Substitutions in a minibinder against ribosomal protein uL16

A surface that mixes aromatic rings, exposed backbone and charges of both signs poses a chemical problem: a binder has to cover the nonpolar parts without leaving polar groups cut off from water and unpaired. Large ribosomal subunit protein uL16 presents such a surface where a helix lies beside strands and loops.

The target sequence is: MALMPKRVKHRKSQRGRIKGNATRGNTVVFGDYGIQSLDAGWIKATTIEAGRIAAQQYVRGQGKLYIRIFPDKSVTSTPLETRMGKGKGEPDFWAAVVKPGTILYELSGVTEQQAKVCFARLASKMPVKVRFVERRSA

The starting design is a helical minibinder of 88 residues: MEEIQKQLEEYAKSEGLSEKAINILMSVVEEFLKEDGVGDLPDDLLFLQYLAFFFSYLVKRKKDDPDAKERREAFIAYHKFVREKRAQ

All structures and outcomes here come from computational prediction, and none from an assay. Each step makes one or more substitutions in the baseline, the best design so far, and only a variant that outperforms it is carried forward. Substituted positions always belong to the binder.

Step 1 substitutes Y to F at position 50, in helix 3, and underperforms the starting design in silico. The ring stays and its hydroxyl goes. Neither design can be placed reliably on the target, so no particular contact explains the loss.

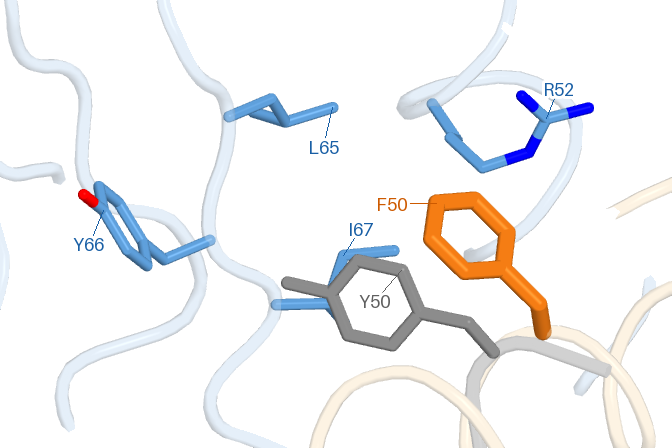
Y to F at position 50 near target R52, L65, Y66 and I67, with the old side chain gray, the new one orange and target residues blue. Only one of the repeated predictions is pictured each time, with dashes for its possible hydrogen bonds; the text follows the consensus of the predictions, so the two can differ.

Step 2 combines L to H at position 46, in helix 3, with F to R at position 75, in helix 4. The pair underperforms. Both substitutions make a hydrophobic side chain more polar, but the binding geometry is uncertain and their effects cannot be separated.

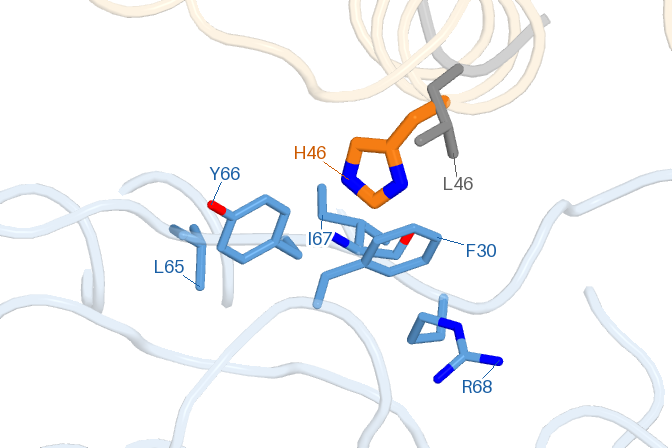
L to H at position 46, with target F30, Y66 and R68.

In step 3, F to K at position 53 underperforms the baseline. A flexible, positively charged chain replaces an aromatic ring on helix 3. Losing nonpolar surface may be the cost, although there is no dependable pose to confirm it.

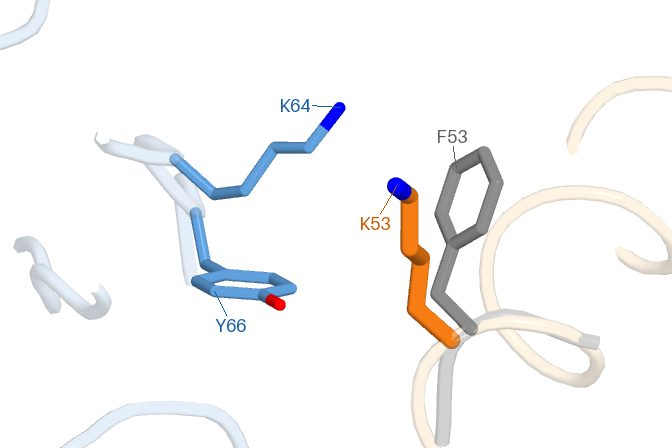
F to K at position 53 near target K64 and Y66, with the old binder overlaid on the new pose.

Step 4 makes Y to D at position 50, I to L at position 76 and R to K at position 83, and the variant underperforms. The two helix 4 substitutions are conservative, while the acid on helix 3 is a drastic change. With the placement unresolved, none can be singled out.

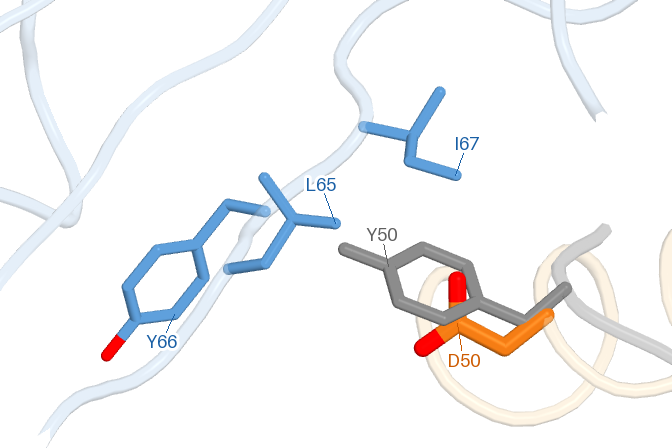
Y to D at position 50, with target L65, Y66 and I67.

Step 5, H to E at position 79, underperforms in silico, leaving the starting design as the baseline. Helix 4 trades an imidazole ring for a negative charge, but the modelled complex is too uncertain to say why that hurts.

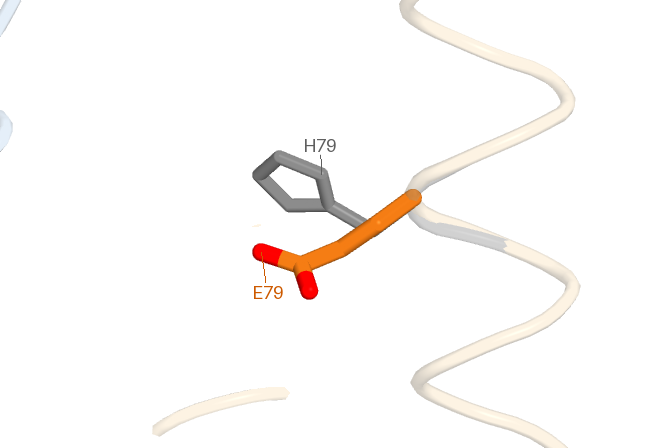
H to E at position 79, with the old binder overlaid on the new pose and no target residue near enough to draw.

Step 6 substitutes D to E at position 36, in helix 2, and outperforms the starting design. The binder now takes a well-defined pose in which E36 forms a salt bridge with target R60. Glutamate carries the same charge one methylene farther out, which plausibly helps it reach the target's basic residues. This variant becomes the baseline.

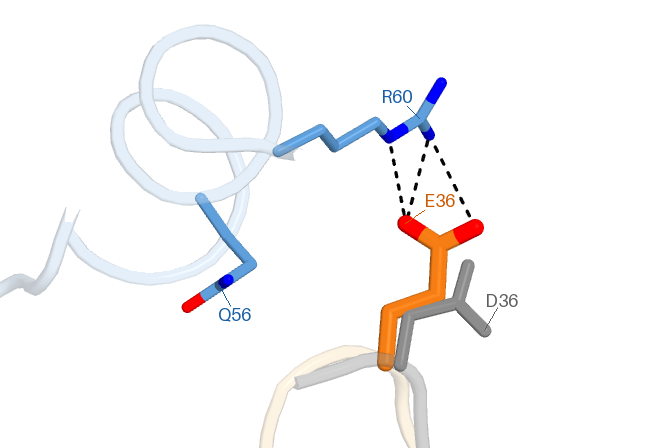
D to E at position 36 near target Q56 and R60, with the old binder overlaid on the new pose.

With L to Y at position 46, step 7 underperforms by a wide margin. The leucine has no consistent target partner in the baseline, yet tyrosine leaves the pose uncertain. A larger, more polar ring may fit poorly here, though the contacts do not show this.

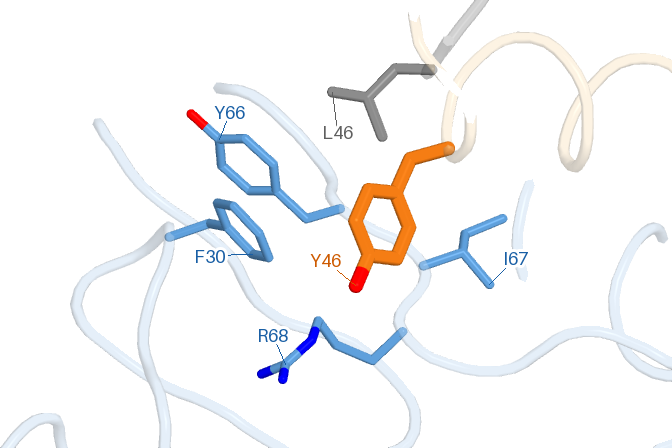
L to Y at position 46, with target F30, Y66, I67 and R68.

Step 8 tries R to W at position 83 and underperforms. The arginine on helix 4 only grazes target F70 and D72, and with tryptophan the binder has no reliable placement. A flexible cation may suit the neighborhood of that aspartate better than a rigid, bulky ring.

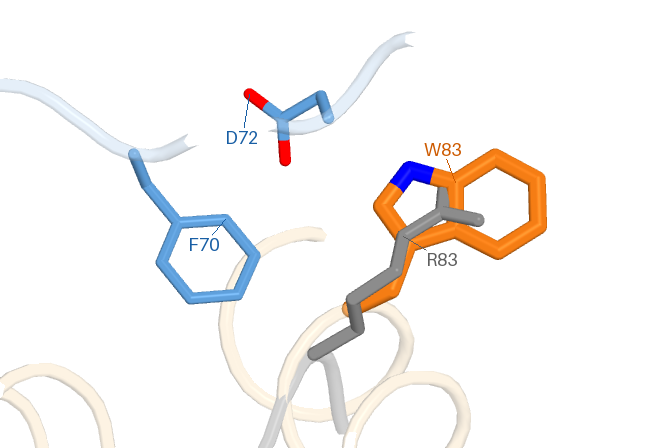
R to W at position 83, beside target F70 and D72.

Step 9 joins E to V at position 35, K to N at position 60 and R to N at position 86. Together they underperform heavily. In the baseline, binder E35 pairs with target R52 despite the like charge of target E49 nearby, binder K60 rests on target T46, and binder R86 lies against target F70 while pairing with target D72. The variant loses its defined pose, possibly because two salt bridges go at once.

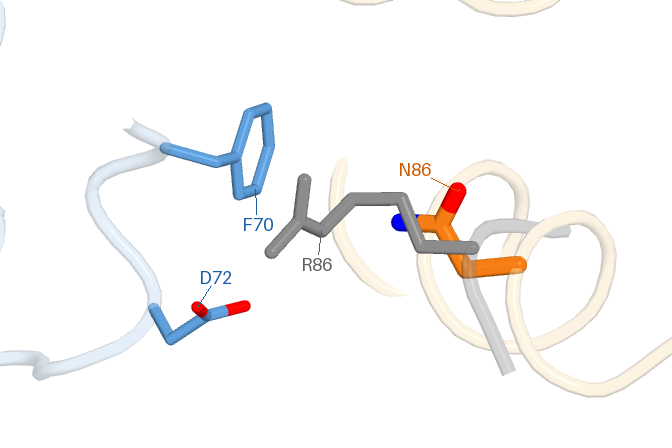
R to N at position 86 near target F70 and D72, with the variant overlaid on the earlier pose.

Step 10 makes Y to A at position 57 and K to E at position 60, both in helix 3, and outperforms the baseline in silico. Alanine meets target T46 and E49 as tyrosine does, with much less bulk. Glutamate keeps the contact with target T46 and adds a salt bridge to target K44, where lysine offers a like charge. Elsewhere, binder E36 gains contact with target Q56, and binder P42 and Y50 make new contacts with target Y66. Charge matching and a closer fit may both contribute, and both substitutions are kept.

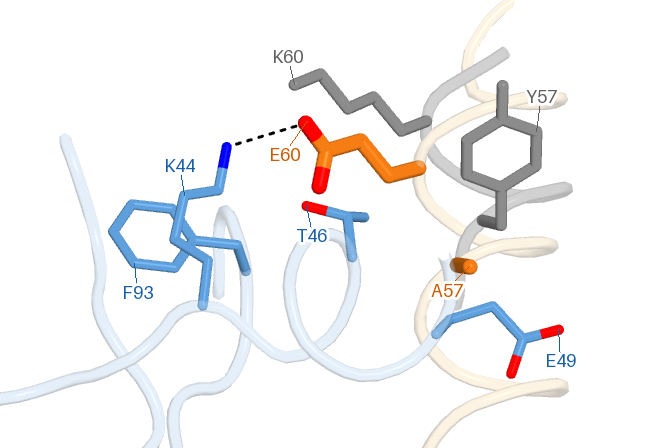
Y to A at position 57 and K to E at position 60, with target K44, T46, E49 and F93.

In step 11, V to F at position 82 greatly underperforms. Either side chain on helix 4 lies against target F70, but the rest of the interface rearranges. Despite some new polar contacts, binder D40, P42 and L46 lose contacts with target K64, Y66 and F30, respectively, and binder E35 comes near the like charge of target E49. The larger ring probably shifts how the binder sits.

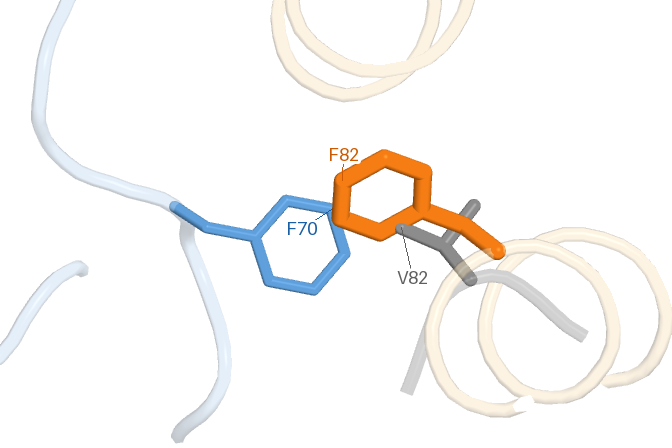
V to F at position 82, beside target F70.

Step 12 combines D to E at position 40, E to L at position 60 and F to M at position 75, and it underperforms severely. In the baseline, binder loop residue D40 pairs with target K64, binder E60 pairs with target K44, and binder F75 leans on target W94. The variant has no trustworthy pose. Leucine cannot form a salt bridge, but any of the three substitutions could contribute.

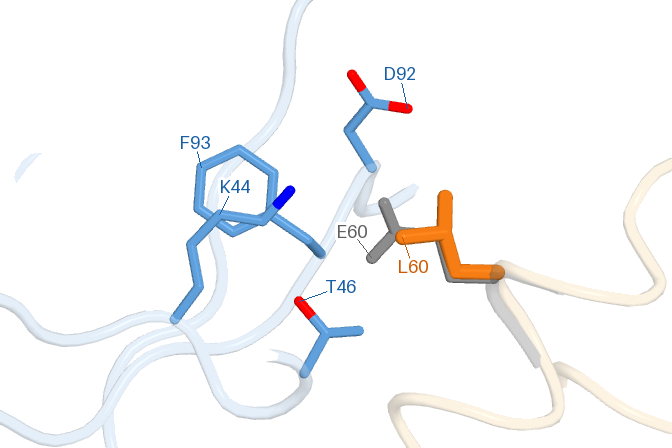
E to L at position 60 near target K44, T46, D92 and F93, with the variant overlaid on the earlier pose.

Step 13, L to W at position 41, roughly matches the baseline and is not kept. The loop leucine skims target L65, whereas tryptophan settles against target K64, whose salbridge partner, binder D40, disengages. Binder E36 takes over the pairing with target R52 from binder E35, and binder Y50 gains contacts with target R52 and Q56. Gains and losses appear to cancel.

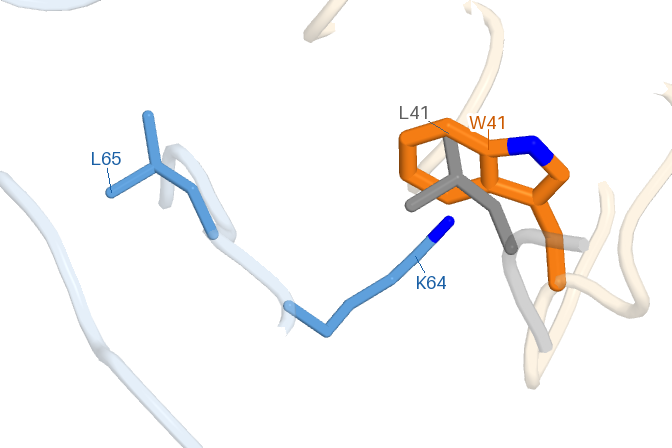
L to W at position 41, with target K64 and L65.

Step 14 substitutes Y to S at position 50 and outperforms the baseline by a large margin in silico. Tyrosine hydrogen bonds to the backbone of target L65, Y66 and I67 and presses against the latter two, while serine only brushes target I67. Contacts with target Q56 and E90 also vanish, so the contacts do not explain the gain. A small, uncharged side chain may let helix 3 sit more comfortably against the target strand. S50 is carried forward.

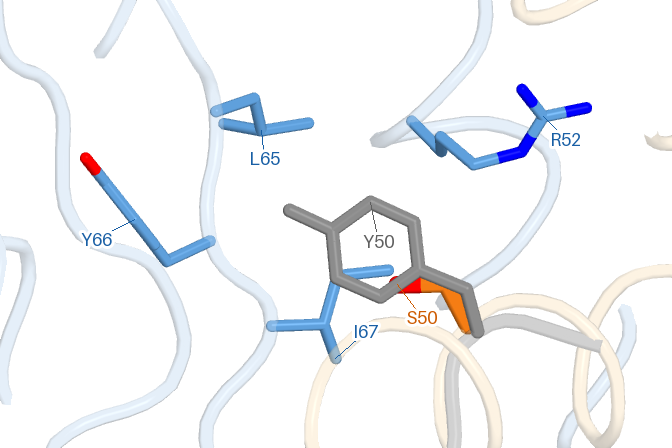
Y to S at position 50, with target R52, L65, Y66 and I67.

In step 15, S to A at position 50 performs on a par with the baseline, which keeps serine. Both residues lightly touch target I67, suggesting that small size matters more than the hydroxyl. Elsewhere, binder E36 gains a salt bridge to target R60 and binder F32 leaves target R52.

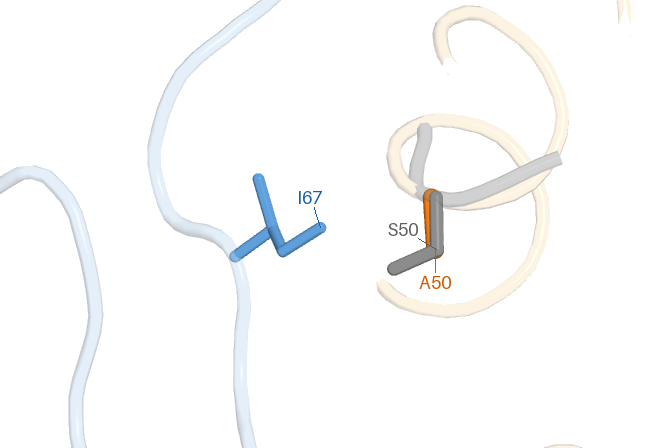
S to A at position 50, beside target I67.

Step 16 makes F to Y at position 53, with no clear change in performance. Phenylalanine nestles among target A45, I48, I67, I69, F70, P71 and A96. Tyrosine fills much the same site and hydrogen bonds to the backbone of target I69 and F70, but binder A52 loses contact with target F70 and P71. The new bonds may merely offset the lost packing, and F53 stays.

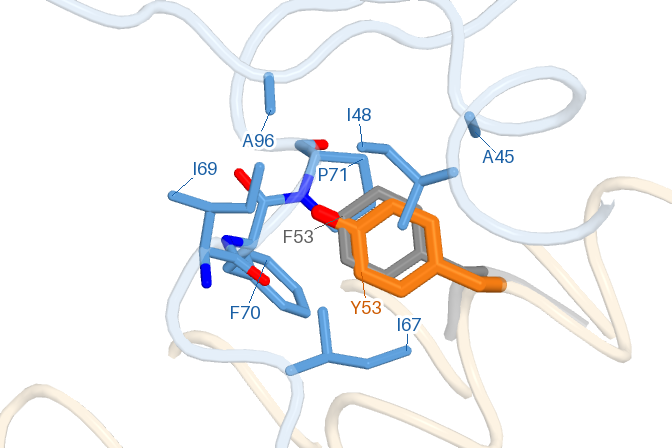
F to Y at position 53, among target A45, I48, I67, I69, F70, P71 and A96.

Step 17 pairs A to L at position 52 with R to N at position 86, and the result underperforms. On helix 3, leucine meets target F70 and P71 just as alanine does. On helix 4, asparagine scarcely reaches target F70 and gives up the salt bridge to target D72, which binder R83 takes over. Binder F53 also loses touch with target A96. Either crowding at position 52 or lost reach at position 86 could be responsible.

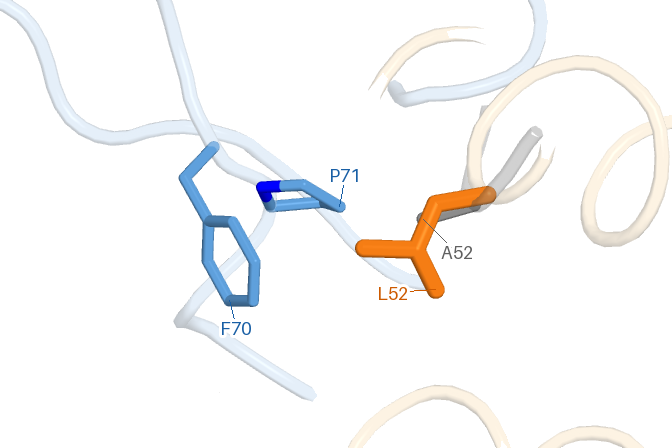
A to L at position 52, with target F70 and P71.

With Q to L at position 49, step 18 comes out about level and is set aside. The glutamine on helix 3 hydrogen bonds to the backbone of target I67 and I69 and touches target F70. Leucine cannot make those bonds but lies against target R68 and F70, while binder E36 gains contacts with target Q56 and R60. These additions seem to compensate.

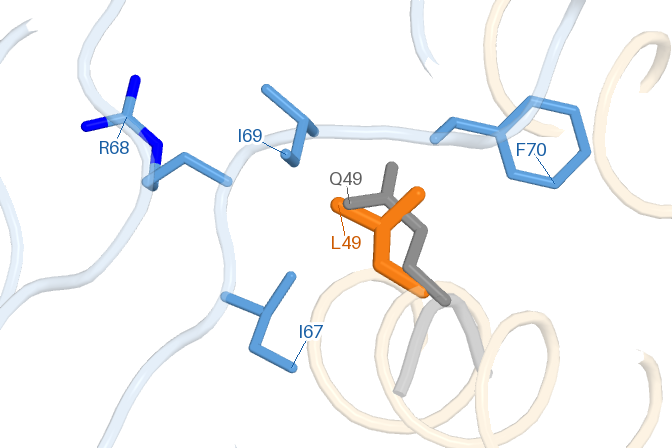
Q to L at position 49, with target I67, R68, I69 and F70.

Step 19 makes E to S at position 2, S to A at position 50 and S to A at position 56. The combination outperforms the baseline in silico, and all three are kept. Position 2, in a loop, has no lasting target contact in either form. Before and after, position 50 grazes target I67 and position 56 grazes target A45 and W94. Binder H79 loses contact with target W94 and binder R86 its salt bridge to target D72, so the contacts leave the gain unexplained. Alanine may stabilize helix 3, although the substitution at position 50 alone makes little difference.

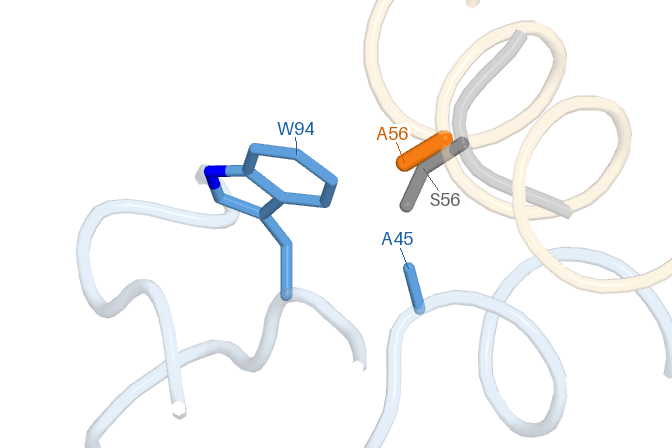
S to A at position 56, with target A45 and W94.

The best design overall is that of step 19, which far outperforms the start in silico and carries S2, E36, A50, A56, A57 and E60. Its sequence is: MSEIQKQLEEYAKSEGLSEKAINILMSVVEEFLKEEGVGDLPDDLLFLQALAFFFAALVERKKDDPDAKERREAFIAYHKFVREKRAQ

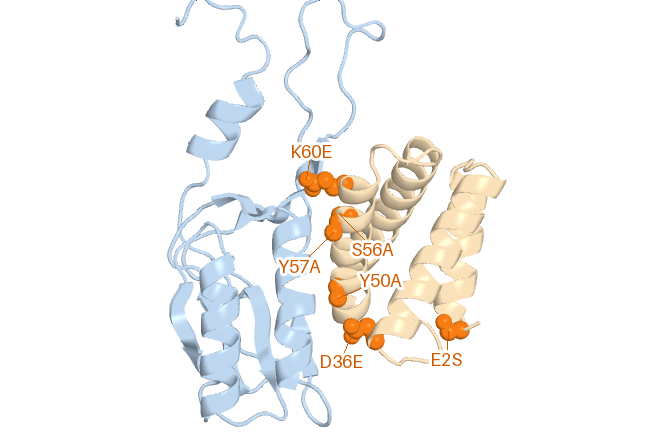
The whole final complex, with the target pale blue, the binder pale orange and side chains that differ from the start as orange spheres.

For this target, the predictions favor an interface built around helix 3. An aromatic residue at binder position 53, F or Y, fills the hydrophobic site around target I48, I67 and I69, with small residues nearby at positions 50, 52, 56 and 57. The evidence for small size is clearest at position 50. Binder L46 covers target F30, Y66 and R68, and position 49 accepts either glutamine for backbone hydrogen bonds or leucine for packing. On helix 4, binder R72, F75 and I76 meet target W94, while binder H79, V82, R83 and R86 surround target F70.

Around this core, the predictions favor glutamates facing the target's positive charges, at positions 35 and 36 for target R52 and at position 60 for target K44. They disfavor large aromatic rings at positions 46, 50, 82 and 83, lysine at 53, glutamate at 79, and combinations that strip away charged partners. More contacts do not by themselves mean stronger predicted binding, since a smaller side chain can do better while touching less.